# Antibody substitutions against a P-II family nitrogen regulator

The target is a P-II family nitrogen regulator from Bradyrhizobium.

Target sequence: MTKYHLKKRIDIVVEAPLTRTLANQLDAANVPGYSVLPILEGRGMINAWTSEGQVSNSANMVAMFCVVDPAQVDAVIEAVLGVIRDRIGFVTIADVLVVRPERF

Starting Fv, numbered sequentially along each chain: VH: QVQLVQSGAEVKKPGSSVKVSCKASGGSFSLYYYSWVRQAPGQGLEWMGGILPILDDINYAQKFQGRVTITADESTSTAYMELSSLRSEDTAVYYCARDLEALPYGVMAVWGKGTTVTVSS VL: QSVLTQPPSVSAAPGQKVTISCSGSSSNDVLFLASWYQQLPGTAPKLLIYDNNKRASGIPDRFSGSKSGTSATLGITGLQTGDEADYYCGTDDFSGGYSYVFGGGTKLTVL

Predicted structure:
């Protein structure tokens, strides 16, 4: 019998050199796990945000995502924004149904 | 198990260039960050630069900017470091190192055995 | 560019404990992730500790790491004569494009 469980998926786009720092902040926020994906190409709107400098020479980005309980969302977002600050990057939150919740 | 096999020792004259190779055995070459680190006789470790091939993300230490060129050839799973306008103080062992995990930078977990470059007249 | 400062040498007797410090610039302690490398004479460096306090695979638990702000410490207990080596800390530097910086190294002598 298959059961579906409501969780939150948090997707994070960061400059590639910040990947390890962000991963450590997610661990400190006790996320059950995360995945890292290279972004080979993208087209986006140039933000008007103030940037003190990009750490990536060509604005190369990675996507990271985790699946967490709804109660964890605020802590994860705070950790992510502590790394991104004024740099390029963004985070999105989605409702997802998971099939095997013990594996997340 | 990943191994990094570096090219052999080189003797160079001042003003010339050297290109050191680092062939990675094992899979997923393009997904890992490769650093170049040198060590002059009796001295400490000095990071020169590195590359994440899948993103073509290349970084250089300020000291070597303009003299060092780092490239990768995905078809041969080989990273390269070329240092130009050689001086006697460039005499050193040149190491390549691969990061611990795919995509993150900054944890040099796998090291080549080094390539000795001697610059003498 | 950041600078990492290590003592040039430390020594202790077999069986003793030693610590090796690695001091970076202040600020941005969230971004500070230290690694430690051991270099035995005539060999390539070997990763001991990464992300401040995580042991690399195959490293015995008598090696430990910690961080306070932008300062890192390598601890070695139960010193053995085979621990006599040079030890380097290293960290990412994000101040104006990515780079990496090593400390100047610390020579450990086991007396």
């Amino acid at each position: 019998m298959t059961k579906y469980h409501l969780k939150k998926r948090i997707d994070i786009v960061v400059e590639a050199p910040l990947t390890r720092t962000l991963a450590n902040q997610l661990d400190a926020a006790n996320v059950p796990g995360y995945s890292v994906l290279p972004i080979l190409e993208g087209r986006g709107m140039i933000n008007a945000w103030t940037s003190e400098g990009q750490v990536s020479n060509s604005a190369n980005m990675v996507a990271m995502f985790c699946v967490v309980d709804p109660a964890q969302v605020d802590a994860v977002i705070e950790a992510v924004l502590g790394v991104i600050r004024d740099r390029i990057g963004f985070v999105t939150i989605a409702d997802v149904l998971v099939v095997r919740p013990e594996r997340f | 198990q990943v191994q990094l096999v570096q090219s052999g020792a080189e003797v160079k004259k001042p003003g010339s260039s050297v290109k050191v190779s680092c062939k990675a055995s094992g899979g997923s070459f393009s997904l890992y960050y490769y650093s170049w680190v040198r060590q002059a006789p009796g001295q400490g470790l000095e990071w020169m630069g590195g590359i994440l091939p899948i993103l073509d993300d290349i970084n250089y230490a300020q000291k070597f900017q303009g003299r060092v060129t780092i490239t990768a050839d995905e078809s041969t799973s080989t990273a390269y470091m070329e240092l130009s306008s050689l001086r006697s103080e460039d005499t050193a062992v040149y190491y390549c190192a691969r990061d611990l995990e795919a995509l993150p930078y900054g944890v040099m977990a796998v090291w080549g055995k080094g390539t000795t470059v001697t610059v003498s007249s | 560019q950041s600078v990492l400062t290590q003592p040039p040498s430390v020594s202790a007797a077999p069986g003793q404990k030693v610590t090796i410090s690695c001091s970076g610039s202040s600020s941005n302690d969230v971004l500070f992730l230290a690694s430690w490398y051991q270099q035995l004479p005539g060999t390539a460096p070997k990763l001991l500790i990464y992300d401040n306090n995580k042991r690399a695979s195959g490293i015995p638990d008598r090696f430990s790491g910690s961080k306070s702000g932008t300062s890192a410490t390598l601890g070695i207990t139960g010193l053995q004569t085979g621990d006599e080596a040079d030890y380097y800390c290293g960290t990412d530097d994000f101040s104006g494009g990515y780079s990496y910086v090593f400390g100047g190294g610390t020579k450990l002598t086991v007396l």

All structures and effects on binding described here were computed, not measured.

## Mutant 1: heavy D57F

Heavy D57, in CDR-H2, grazed target A16, P17, S56 and N60. From what the model said, D57F likely bound far more weakly than the starting design, which remained the baseline. The mutant could not be placed reliably on the target. A bulky ring may have suited this partly polar edge less well than a short carboxylate.

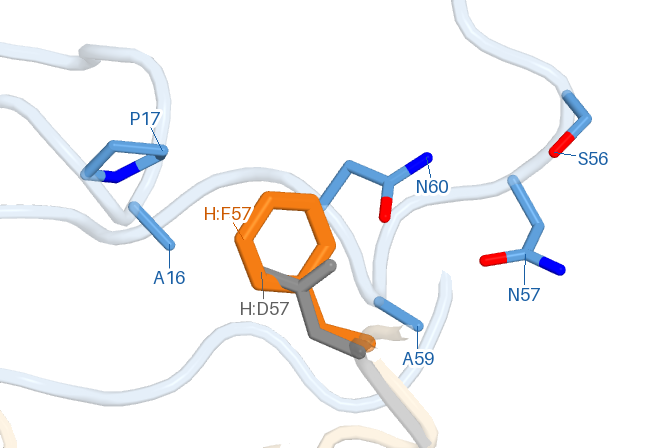
Heavy D57F near target A16, P17, S56 and N60, with the old side chain gray, the new one orange and target residues blue. In every panel, a dashed line is a polar contact in that particular model; the description keeps to bonds found in a majority of the models.

## Mutant 2: light D92E

Light D92, in CDR-L3, formed a salt bridge with target R20. Judged against the baseline, D92E conferred diminished predicted binding and was dropped. Its docking was uncertain. Since the charge was conserved, the extra methylene was probably the difficulty, perhaps setting the carboxylate in an awkward position.

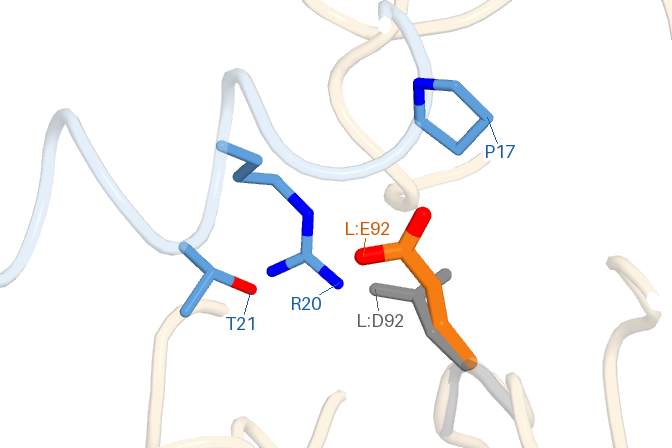
Light D92E laid onto the earlier pose, with target P17, R20 and T21.

## Mutant 3: light L31G

Light L31, in CDR-L1, rested against target T21. Predicted affinity increased with L31G, and this mutant became the baseline. The glycine made no lasting contact, but light D29 gained a salt bridge to target R87 while light V30 left target Q25. The benefit therefore seemed indirect, with glycine perhaps letting the loop settle differently.

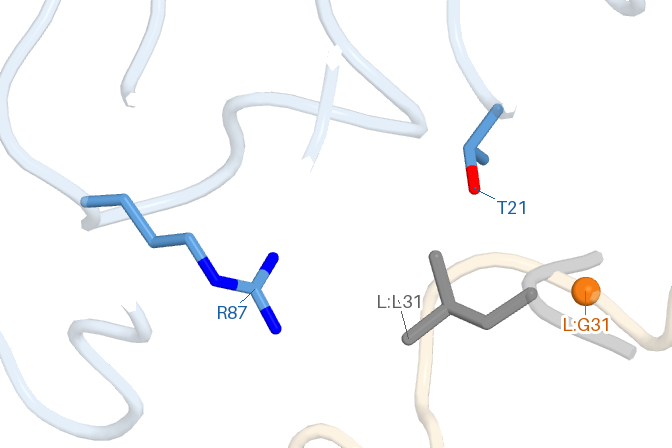
Light L31G with target T21 and R87.

## Mutant 4: heavy D57N + light V30I + light D92P

Heavy D57 now lay against target N60, light V30 sat among target L18, T21 and V83, and light D92 paired with target R20. The computed call for this combination was that binding was sharply down, and it was discarded. No dependable complex emerged. Removing two negative charges and enlarging a valine in a hydrophobic patch left several possible causes.

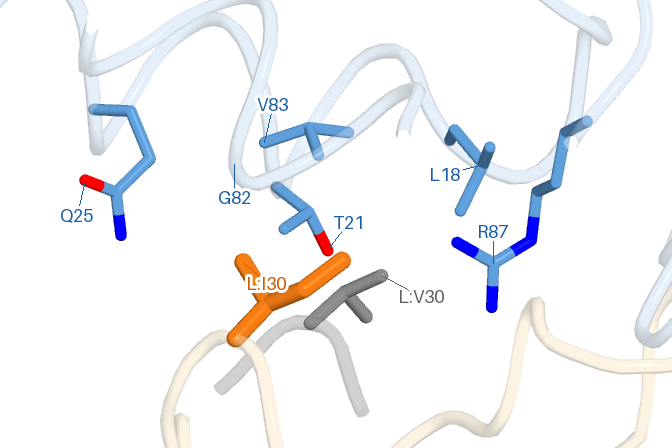
Light V30I laid onto the earlier pose, with target L18, T21, V83 and R87.

## Mutant 5: heavy I54L + heavy D57T + light V30I

Heavy I54 touched target L40, heavy D57 touched target N60, and light V30 met target L18, T21 and V83. With these substitutions in place, the binder was predicted to underperform the baseline badly, so none was kept. Its position on the target was unresolved. Like mutant 4, it combined loss of heavy D57 with light V30I, but neither experiment in the model separated the two.

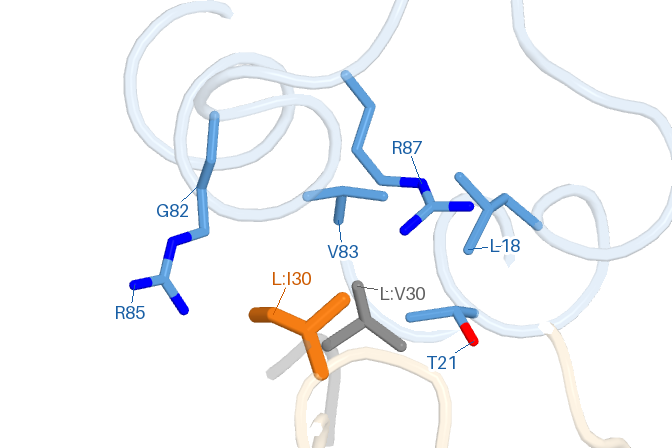
Light V30I with target L18, T21, V83 and R85.

## Mutant 6: heavy S28T + heavy L103F + light D92E

Heavy S28 had no persistent target contact, heavy L103 in CDR-H3 lay on target V36 and P38, and light D92 bridged to target R20. The model said this set greatly weakened the interface, and the baseline stood. It offered no trustworthy binding geometry. Light D92E had already been unfavorable alone, so the result said little about phenylalanine at heavy 103.

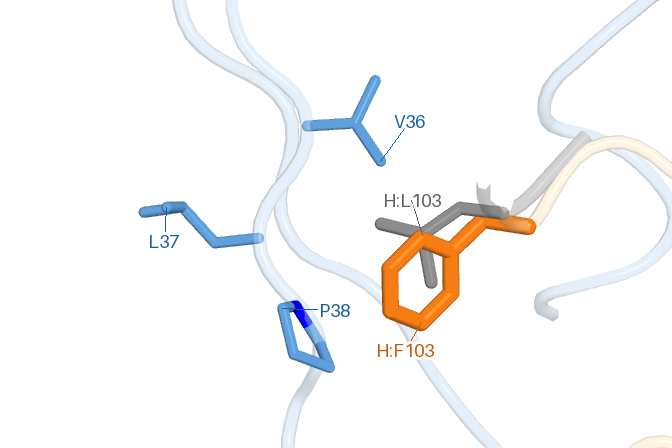
Heavy L103F with target V36, L37 and P38.

## Mutant 7: heavy D56F

Heavy D56, in CDR-H2, only brushed target N60. According to the model, D56F likely diminished binding severely, and it was rejected. No clear binding mode was found. So slight an original contact did not explain the loss; the aspartate may have helped shape the loop, or the ring may have lacked room.

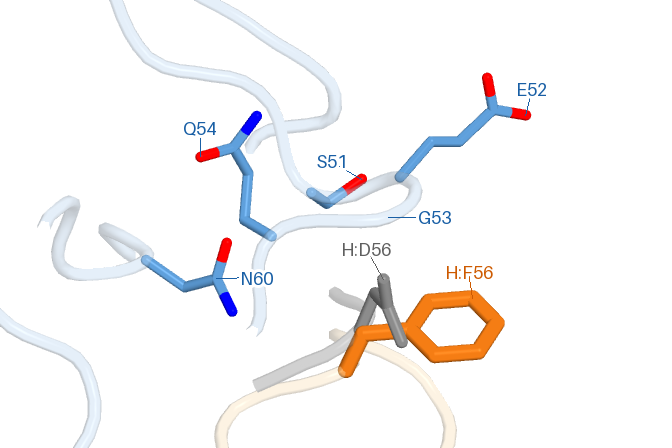
Heavy D56F with target E52, G53, Q54 and N60.

## Mutant 8: heavy D57E + heavy G106Y + light F94W

Heavy D57 contacted target N60, heavy G106 skimmed target R20, and light F94 covered target P17, L18 and V55. Against the baseline, the combination conferred much poorer predicted binding and was set aside. The model could not settle on an orientation. Every substitution added bulk, so crowding was plausible, though it could not be traced to one site.

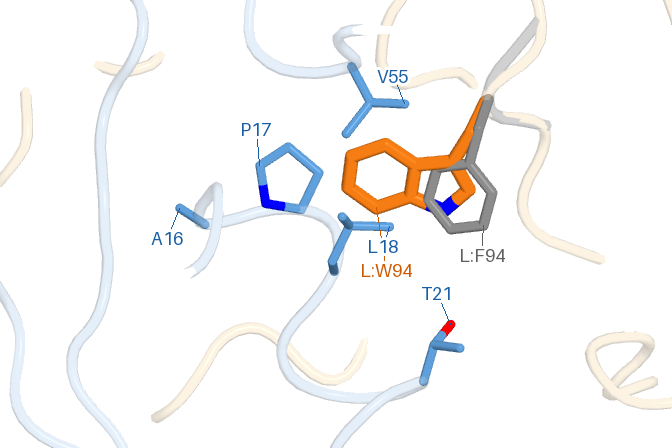
Light F94W laid onto the earlier pose, with target P17, L18 and V55.

## Mutant 9: heavy Y105D + heavy G106Q + light Y98L

Heavy Y105 leaned on target A16 and P17 and made a backbone hydrogen bond to target R20, which heavy G106 grazed. Light Y98 also touched target P17, and its backbone hydrogen-bonded to that of target V55. Modelled affinity fell steeply, leaving the baseline unchanged. The arrangement of the complex was uncertain. Stripping both aromatic rings from target P17 may have contributed, as may giving heavy 106 a side chain.

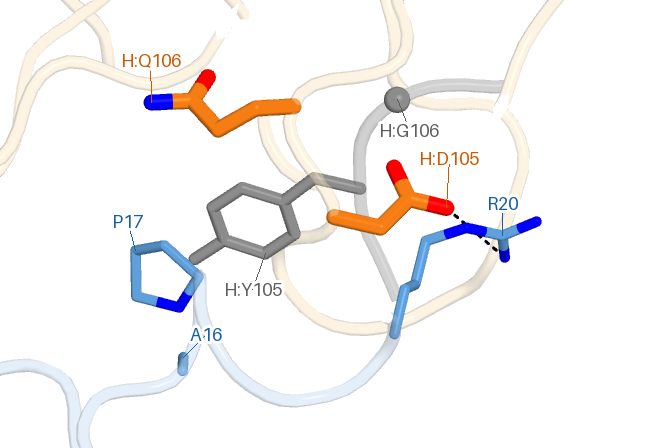
Heavy Y105D + G106Q with target A16, P17 and R20.

## Mutant 10: heavy A102P + heavy P104F + light D92P

Heavy A102 had no regular target contact, heavy P104 rested on target R20, and light D92 formed a salt bridge with the same arginine. Here the prediction was that binding went up, and all three substitutions entered the baseline.

Heavy F104 spread across target T19, R20, A23, Y34 and V36, while neither new proline held a contact. Heavy D99 and E101 took over the pairing with target R20, and heavy L103 gained a backbone hydrogen bond to target T19. The bridge from light D29 to target R87 was lost. The ring's wider coverage and a rearranged CDR-H3 probably outweighed the losses, although this mutant alone could not apportion the credit.

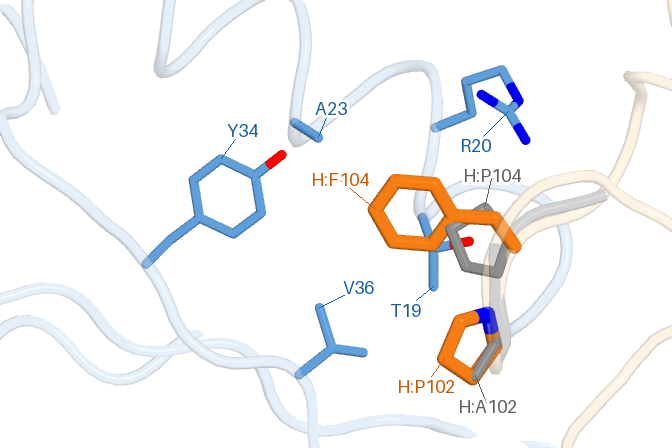
Heavy P104F + A102P with target T19, R20, A23, Y34 and V36.

## Mutant 11: heavy F104P

Heavy F104 spanned target T19, R20, A23, Y34 and V36. With proline restored, the binder was predicted to fall far short of the baseline, so phenylalanine stayed. No convincing complex was obtained. This single reversion showed that the ring mattered in this background, presumably because proline could not cover the same stretch of helix and neighboring strand.

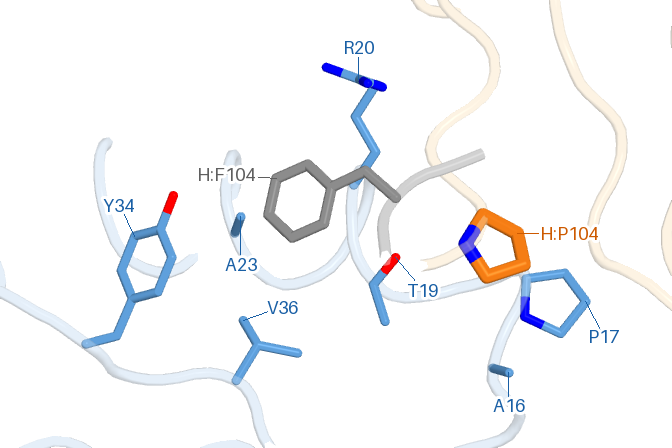
Heavy F104P laid onto the earlier pose, with target T19, R20, A23, Y34 and V36.

## Mutant 12: light F94Q

Light F94, in CDR-L3, lay over target P17 and L18. The model indicated that F94Q weakened the interface drastically, and it was not retained. The docking became unreliable. A flexible, polar amide was probably a poor replacement for a flat hydrophobic face against proline and leucine.

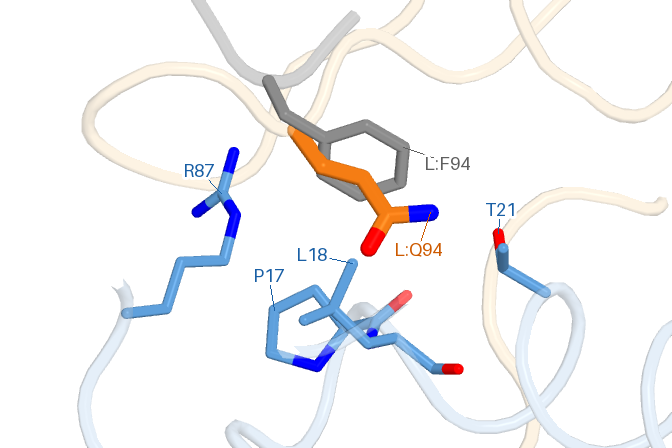
Light F94Q laid onto the earlier pose, with target P17, L18, T21 and R87.

## Mutant 13: heavy L100D + light G31L + light Y50I

Heavy L100 and the framework residue light Y50 each made glancing contact with target R20, while light G31 had no stable partner. On the model's evidence, this combination likely enhanced binding, and it became the baseline.

Heavy D100 formed a salt bridge with target R20 as heavy E101 lost its own. Light I50 remained marginal to that arginine, and light L31 just reached target L18, T21 and R87. Light N28 gained a hydrogen bond to the backbone of target G82 and contact with target R85. A better-placed carboxylate was an attractive explanation, but it was not tested alone. The return of leucine also suggested that the earlier advantage of glycine at light 31 might depend on context.

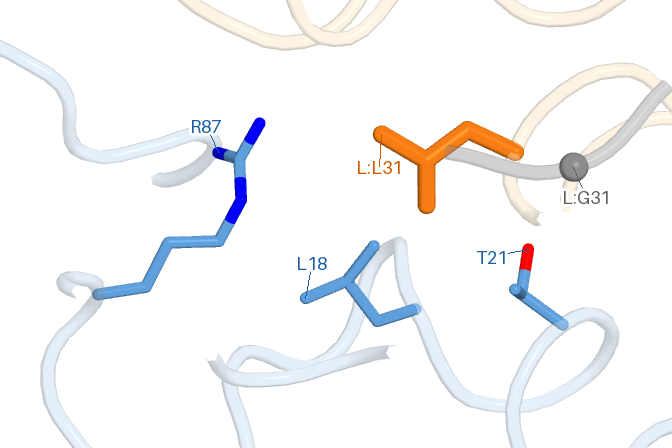
Light G31L with target L18, T21 and R87.

## Mutant 14: heavy D57I

Heavy D57 by now both touched target N60 and hydrogen-bonded to it. Compared with the baseline, D57I gave far weaker predicted binding and was discarded. Isoleucine kept the contact but lost the hydrogen bond. Polarity alone might not suffice here: mutants carrying asparagine, threonine or glutamate had also fared badly, albeit with other substitutions present. Aspartate's particular reach and charge may both have mattered.

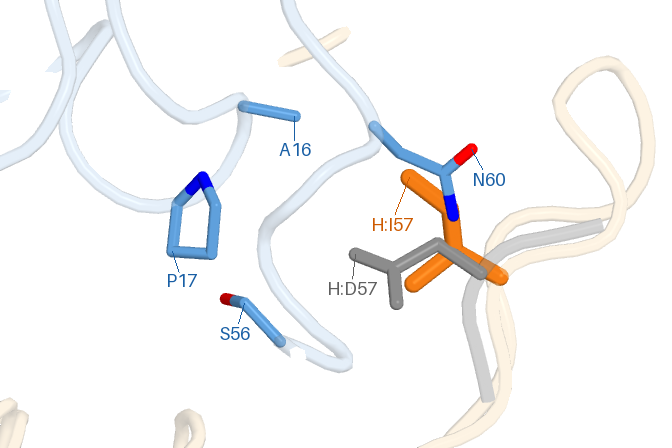
Heavy D57I with target A16, P17, S56 and N60.

## Mutant 15: heavy Y105V

Heavy Y105 covered target A16 and P17 and made a backbone hydrogen bond to target R20. Computed affinity decreased with Y105V, so tyrosine was kept. Valine retained only the contact with target P17. Light N28 also lost its hydrogen bond to target G82, and light D51 its close fit against target R20. The ring probably both covered surface and helped seat the neighboring loops.

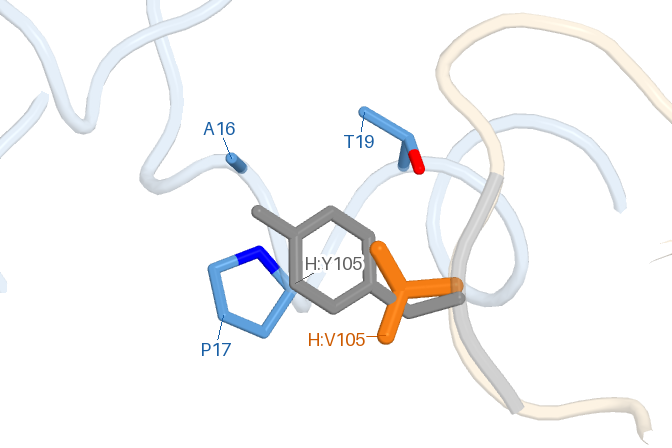
Heavy Y105V with target A16, P17 and T19.

## Mutant 16: heavy L55M + heavy D99E + light F94L

Heavy L55 loosely bordered target A16, P38 to L40 and N60 to V62, and heavy D99 paired with target R20. Light F94 lay on target P17 and L18, with a backbone hydrogen bond to target R87. The model's call was that binding was far down, and the baseline was retained.

The antibody docked differently, with heavy M55 against target Q25 and neither heavy E99 nor light L94 holding a contact. Disturbing a salt bridge and an aromatic contact together may have undone the original orientation, but no substitution could be singled out.

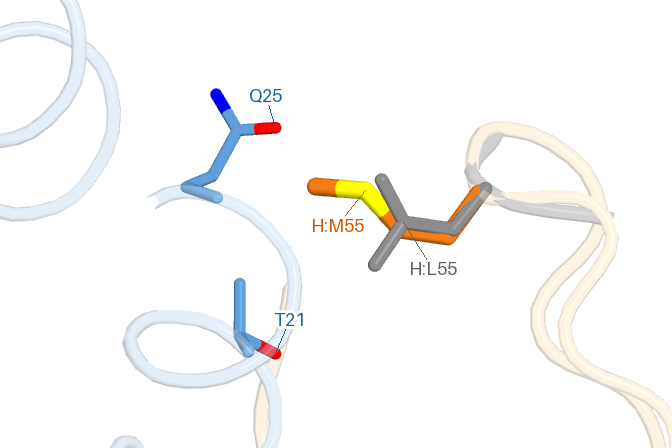
Heavy L55M with target T21 and Q25, the old binder laid onto the new pose.

## Mutant 17: heavy L103M

Heavy L103 ran along target V36, L37 and P38 and made a backbone hydrogen bond to target T19. With L103M in place, the binder roughly matched the baseline in predicted binding, and leucine was kept. Methionine preserved the hydrogen bond and the contacts with target V36 and P38, but not L37, while light D51 again eased away from target R20. The strand appeared to accept either similarly sized hydrophobic side chain.

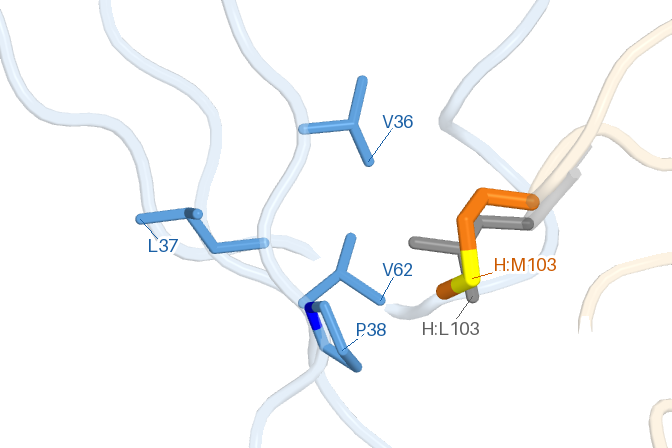
Heavy L103M with target V36, L37, P38 and V62.

## The resulting design and what the target favors

The best design was mutant 13: VH: QVQLVQSGAEVKKPGSSVKVSCKASGGSFSLYYYSWVRQAPGQGLEWMGGILPILDDINYAQKFQGRVTITADESTSTAYMELSSLRSEDTAVYYCARDDEPLFYGVMAVWGKGTTVTVSS VL: QSVLTQPPSVSAAPGQKVTISCSGSSSNDVLFLASWYQQLPGTAPKLLIIDNNKRASGIPDRFSGSKSGTSATLGITGLQTGDEADYYCGTPDFSGGYSYVFGGGTKLTVL

It differed from the start by heavy L100D + A102P + P104F and light Y50I + D92P, light 31 having returned to leucine. Its predicted binding was far better than the starting design's, though the modelled interface was only moderately confident.

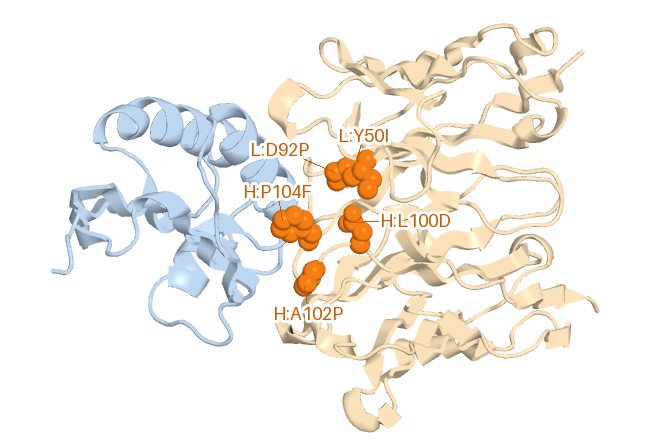
The final complex, with the target pale blue, the binder pale orange and side chains that differ from the start as orange spheres.

The predictions favored an interface centered on target R20, with short carboxylates at heavy D99, heavy D100 and light D51, and with heavy V107 and light L33 against it. The acidic partners could change, since light D92 proved dispensable once CDR-H3 supplied others. Light D51 also hydrogen-bonded to target N24.

Around that arginine, the model preferred aromatic rings: heavy F104 on the helix at target T19 to A23, heavy Y105 over target A16 and P17, and light F94 over target P17 and L18, with light Y98 alongside. The strand at target V36 to P38 suited leucine or methionine at heavy 103. At the edges, heavy D57 hydrogen-bonded to target N60 and light N28 to target G82.

The predictions argued against shrinking the rings at heavy 104 and 105, replacing light F94 with a polar side chain, or putting bulky hydrophobic residues at heavy 56 or 57. They also counselled caution in lengthening aspartate to glutamate, which featured only in mutants expected to bind more weakly.